# Designing a minibinder against a RepB family protein

This site on a RepB family protein from Lactococcus lactis poses a problem of mixed chemistry. Along its helical surface, leucines and aromatic rings lie among charged and amide side chains, so a binder must cover greasy patches without stranding polar groups.

Target sequence: MSKNVKTIKELADELGTNKTRISRIINKNSISTQKIKNKIVLEDNSVSLIRQYFKNETQQCLALQDKKLLEEYKAEINDLKALKMPSQDTKEEQANRVNRKRN

Starting binder, 74 residues: SDDVELLSDKRINNYIEKLEDMIANTEEAIAIFEADEEDPEENAKLLKSNRKRLKRRKNFSSDLKAEILRQRSQ

All structures and effects on binding come from computer modelling, not experiment. Each mutant is built from the best design so far and compared with it; unless it is carried forward, that design stays.

## The second helix and its neighbors

What does Leu46Lys/Arg57Leu do? Binder Leu46 rests on target Gln59, while Arg57 forms a salt bridge with target Asp66 and contacts Leu62, Gln65 and Leu69.

Result: The pair is computed to be strongly unfavorable, and the model cannot place the binder reliably. Losing the salt bridge may contribute, but either swap could be responsible.

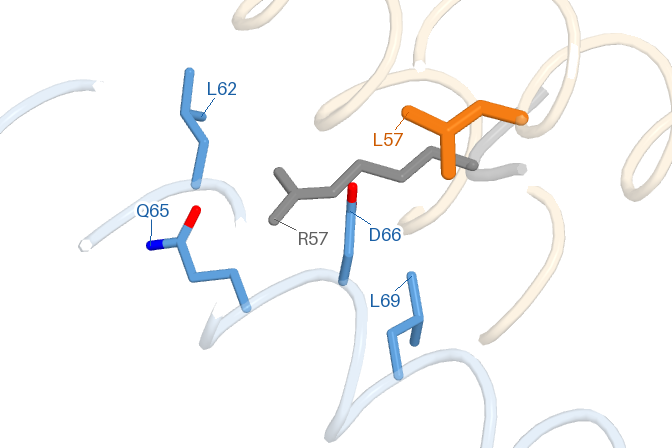
Arg57Leu near target Leu62, Gln65, Asp66 and Leu69, with the old side chain gray, the new one orange and target residues blue. Dashes in these pictures mark polar contacts in a single prediction; some don't hold up in repeat predictions, and the text doesn't count them.

How does Lys18Met/Gln71Val fare? Binder Lys18 pairs with target Glu72; Gln71 lies against target Leu80 and Lys84, hydrogen bonding to the Leu80 backbone.

Result: The mutant is computed to be about neutral. Met18 touches target Lys68, and Val71 keeps the packing without the hydrogen bond. Both lost polar links appear dispensable.

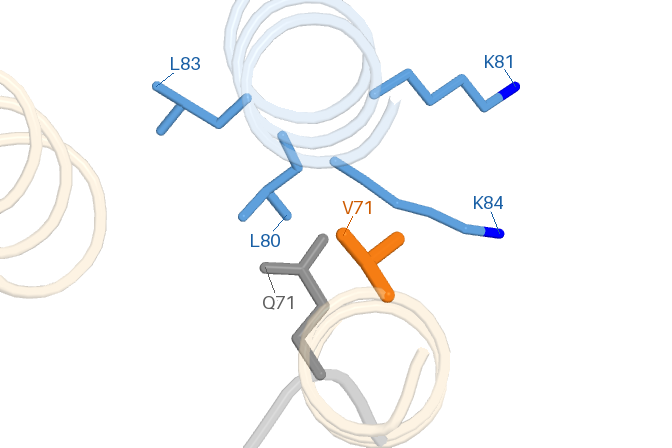
Gln71Val near target Leu80, Lys81 and Lys84.

What about Glu42His/Leu64Val? Binder Glu42 grazes target Gln52, and Leu64 sits against target Tyr73, Glu76 and Ile77.

Result: Together the swaps are computed to be unfavorable. His42 only brushes target Lys55, and Val64 retains just Tyr73. Valine may be too short to cover this patch.

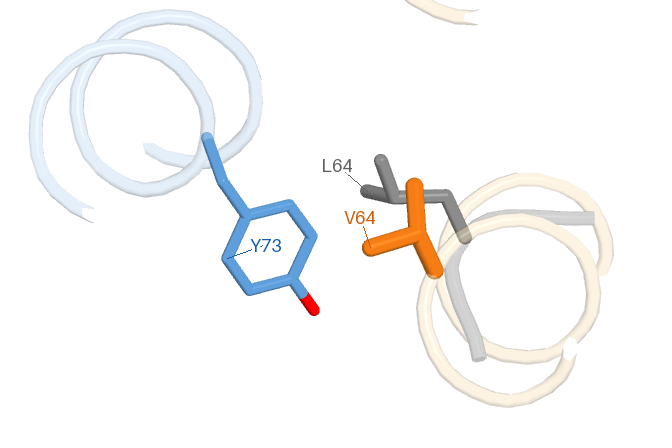
Leu64Val beside target Tyr73, with the old binder laid onto the new pose.

## Rings and polar groups along both helices

What follows from Asp2Glu/Phe33Tyr? Binder Asp2 has no stable partner, while Phe33 lies on target Lys55 and Gln59.

Result: This mutant is computed to be favorable and is carried forward. Glu2 remains free; Tyr33 keeps the ring's packing and adds a hydrogen bond to target Gln59. That bond is the likelier explanation, though neither swap is tested alone.

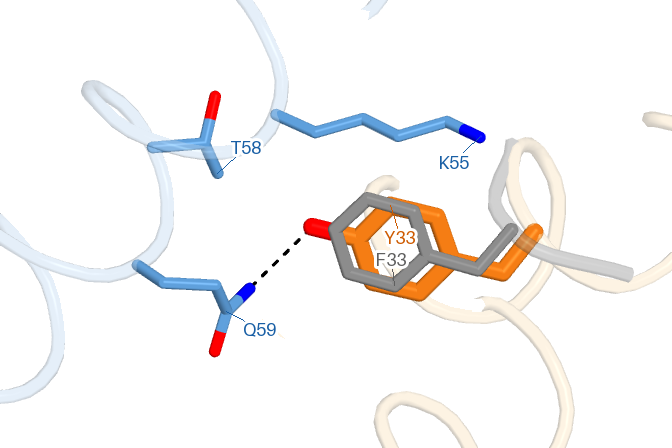
Phe33Tyr near target Lys55, Thr58 and Gln59.

How does Ala29Met/Arg53Gln compare? Binder Ala29 just reaches target Thr58 and Leu62. Arg53 hydrogen bonds to target Gln59, lies on Leu62 and pairs with Asp66.

Result: The change is computed to be strongly unfavorable, with no dependable binding arrangement. Glutamine cannot supply the charge for the salt bridge, and methionine may crowd the interface.

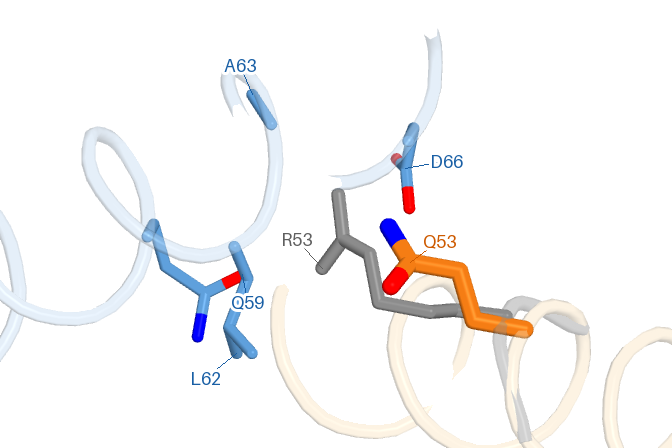
Arg53Gln near target Gln59, Leu62 and Asp66, with the mutant laid onto the earlier design's pose.

What happens with Asp39Ser/Phe60Trp? Binder Asp39 skims target Gln52 and Lys55; Phe60 presses against target Leu70 and Tyr73.

Result: The effect is computed to be roughly neutral. Ser39 stays marginal, and Trp60 additionally reaches target Leu69. The patch seems to accept a larger ring without rewarding it.

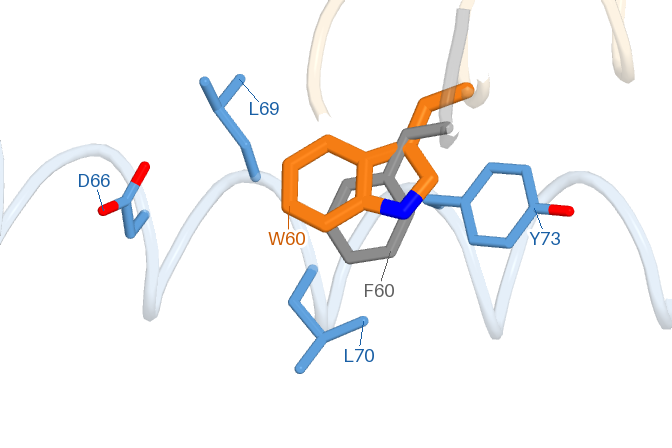
Phe60Trp near target Leu69, Leu70 and Tyr73.

And Tyr15Leu/Gln74Asn? Binder Tyr15 nestles among target Leu69, Glu72, Tyr73 and Glu76, hydrogen bonding to the Leu69 backbone. Gln74 grazes target Lys84.

Result: This combination is computed to be unfavorable. Leu15 keeps only the target glutamates, and Asn74 has no lasting contact. Losing tyrosine's ring and hydroxyl probably matters more.

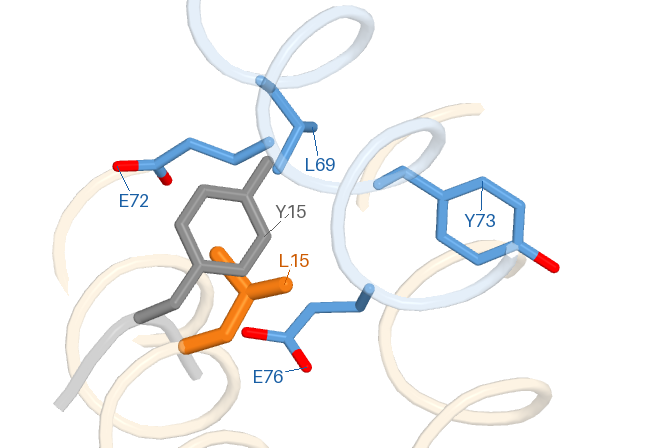
Tyr15Leu near target Leu69, Glu72, Tyr73 and Glu76.

What does Leu19Asn/Glu42Met bring? Binder Leu19 touches target Leu69, and Glu42 now hydrogen bonds to target Gln52.

Result: The pair is computed to be favorable and becomes the best design so far. Asn19 still touches target Leu69, while Met42 lies along Gln52 and Lys55. The binder also shifts, bringing its Asp3 to target Ile77 and Lys81 and its Val4 to Tyr73. Methionine's flexible, nonpolar chain may suit those long side chains better than glutamate or histidine, but its effect cannot be separated from Asn19 or the shift.

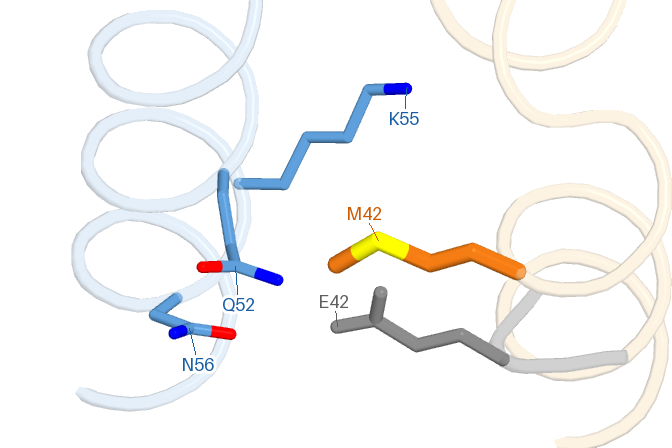
Glu42Met near target Gln52, Lys55 and Asn56.

How does Tyr15Phe/Asn50Leu perform? Binder Tyr15 keeps its neighbors but now hydrogen bonds to target Glu76 and the Glu72 backbone. Asn50 hydrogen bonds to target Gln59.

Result: These swaps are computed to be strongly unfavorable. Phe15 and Leu50 pack against the same target residues, but neither side chain can hydrogen bond. Shape alone seems insufficient at one or both positions.

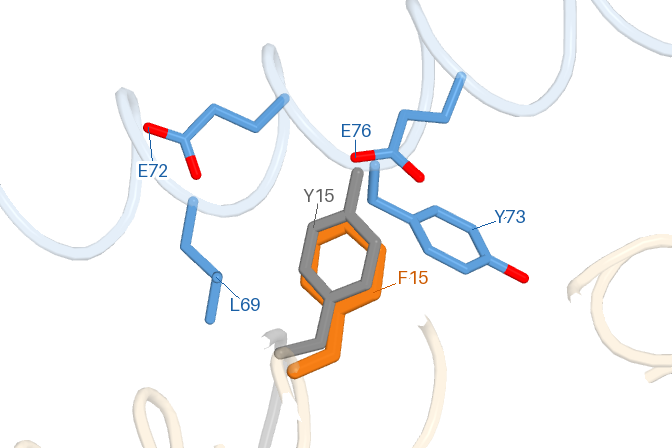
Tyr15Phe near target Leu69, Glu72, Tyr73 and Glu76.

## The N-terminal loop and the first helix

What comes of Leu6Tyr/Ala29Ser? Binder Leu6 now covers target Ile77, Leu80 and Lys81; Ala29 lightly touches target Thr58, Gln59 and Leu62.

Result: The mutant is computed to be unfavorable. Tyr6 loses target Ile77, while Ser29 keeps the same faint contacts. Leucine may fit the greasy patch better, though a cost from serine is possible.

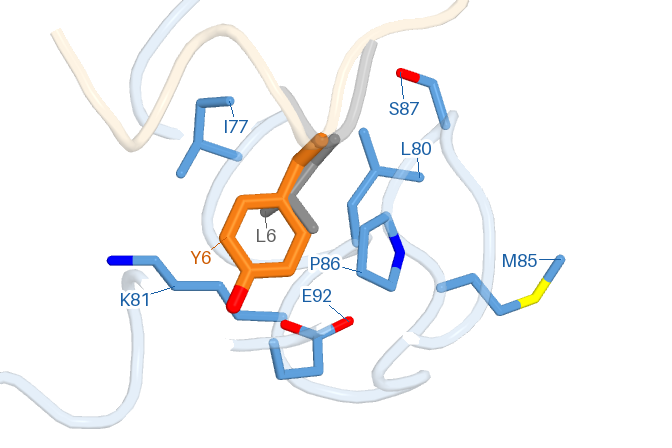
Leu6Tyr near target Ile77, Leu80 and Lys81, with the old binder laid onto the new pose.

What about Leu6Glu/Arg57Leu? Binder Leu6 occupies that same patch, and Arg57 pairs with target Asp66.

Result: Binding is computed to be less favorable. Glu6 finds no stable partner, and Leu57 scarcely reaches target Asp66. Putting charge on a greasy patch and removing it beside an acid could both hurt.

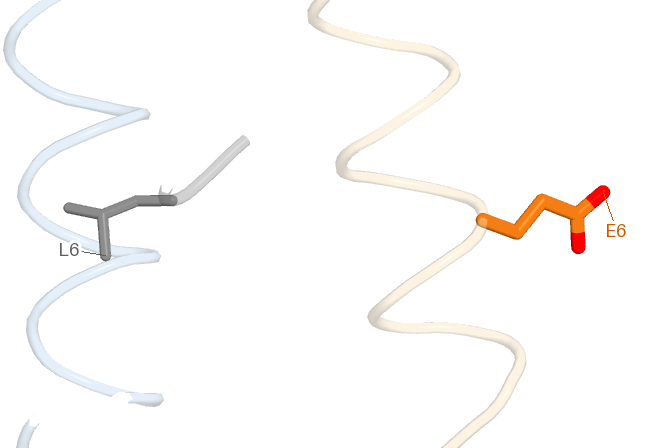
Leu6Glu with the old binder laid onto the new pose and no target residue close enough to draw.

How does Asp21Glu/Ile32Phe turn out? Binder Asp21 has no regular target contact, and Ile32 leans on target Leu15.

Result: The outcome is computed to be essentially unchanged. Glu21 stays free and Phe32 keeps target Leu15, suggesting that either nonpolar shape serves.

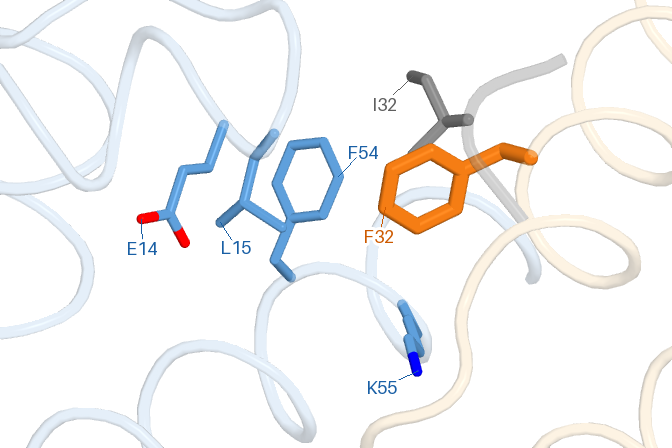
Ile32Phe near target Leu15, Phe54 and Lys55.

What does Tyr15Leu/Tyr33His do? Binder Tyr15 packs and hydrogen bonds around target Glu72 and Glu76, while Tyr33 engages target Lys55 and Gln59.

Result: Replacing both tyrosines is computed to be unfavorable. Binder Leu15 only brushes target Leu69 and Tyr73, and His33 loses Gln59. The shorter side chains probably cannot reach the tyrosines' hydrogen-bond partners.

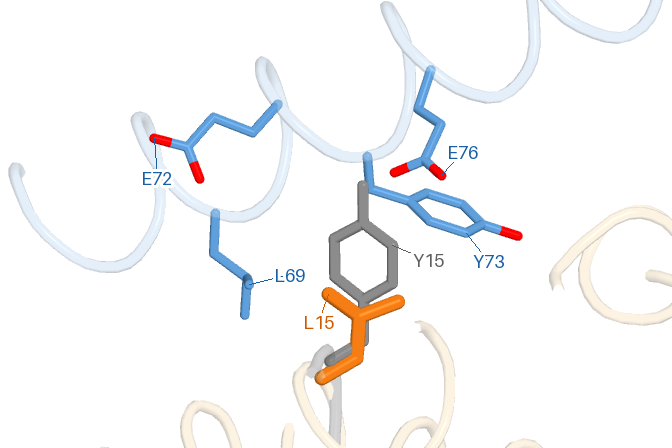
Tyr15Leu near target Leu69, Glu72, Tyr73 and Glu76.

## Charged and polar contacts along the interface

How does Lys18Met/Glu38Thr fare? Binder Lys18 lies on target Leu69 and pairs with Glu72; Glu38 rests against target Arg51.

Result: This pair is computed to be about neutral. Met18 keeps target Leu69, and Thr38 hardly reaches Arg51. Again, the lysine's salt bridge looks optional.

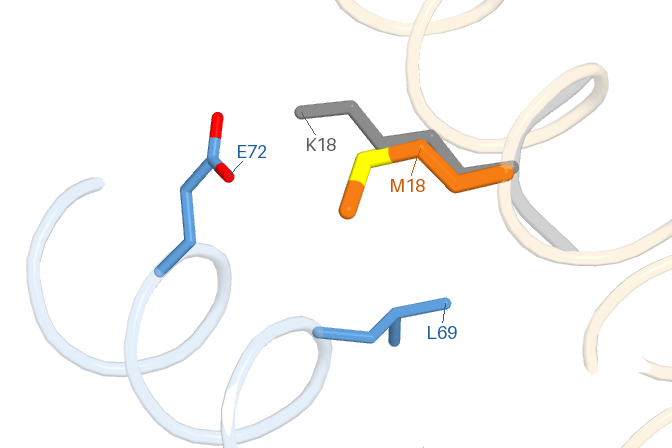
Lys18Met near target Leu69 and Glu72.

What happens with Asn25Lys/Leu46Val? Binder Asn25 hydrogen bonds to target Gln65, and Leu46 spans target Lys55 and Gln59.

Result: The swaps are computed to be unfavorable. Lys25 loses the hydrogen bond, Val46 loses target Lys55, and binder Met42 also slips off that lysine. Thinner packing, the missing bond or both may explain it.

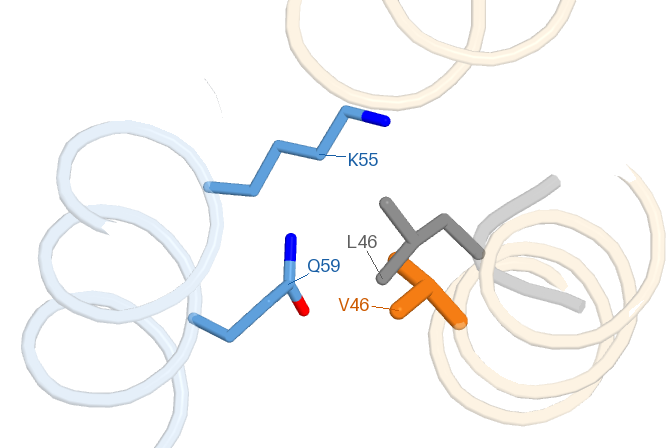
Leu46Val near target Lys55 and Gln59.

And Arg11Gln/Glu38Phe? Binder Arg11 forms salt bridges with target Glu72 and Glu76, while Glu38 contacts target Arg51.

Result: The change is computed to be roughly neutral. Gln11 hydrogen bonds to target Glu76, and Phe38 lies on Ser48 and Arg51. These contacts may make up for the lost salt bridges.

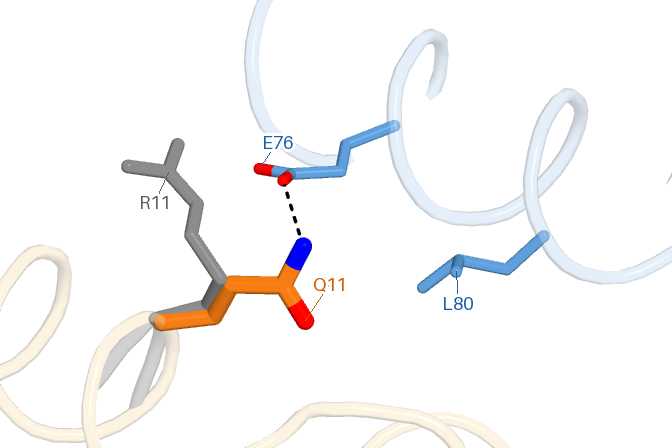
Arg11Gln near target Glu76 and Leu80, with the old binder laid onto the new pose.

## The whole interface

The best design overall carries Asp2Glu/Leu19Asn/Phe33Tyr/Glu42Met. Its binding is computed to be far more favorable than the starting binder's, with a confidently modelled interface.

Final sequence: SEDVELLSDKRINNYIEKNEDMIANTEEAIAIYEADEEDPEMNAKLLKSNRKRLKRRKNFSSDLKAEILRQRSQ

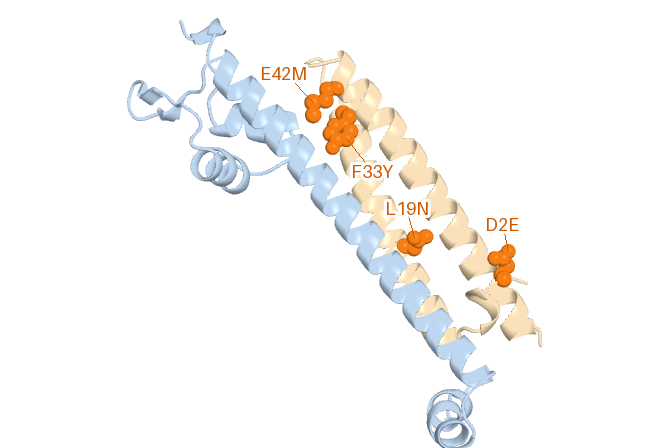
The final complex, with the target pale blue, the binder pale orange and side chains that differ from the start as orange spheres.

Because the swaps come in pairs, preferences at single positions remain inferences. The predictions favor side chains that both pack and hydrogen bond: binder Tyr15 beside target Glu72 and Glu76, and Tyr33 on target Lys55 and Gln59. They also favor binder Arg53 and Arg57 facing target Asp66, and amides at binder positions 25 and 50 for target Gln65 and Gln59.

For nonpolar cover, the predictions favor binder Leu6 on target Ile77 and Leu80, with Met42 and Leu46 along target Lys55. Binder Leu64 appears useful before the shift, and alanine remains the safest choice at 29. Binder positions 11, 18, 32, 38, 60 and 71 seem more forgiving. Avoid removing the tyrosines' hydroxyls, neutralizing the arginines beside target Asp66, or shortening or adding charge to these leucines.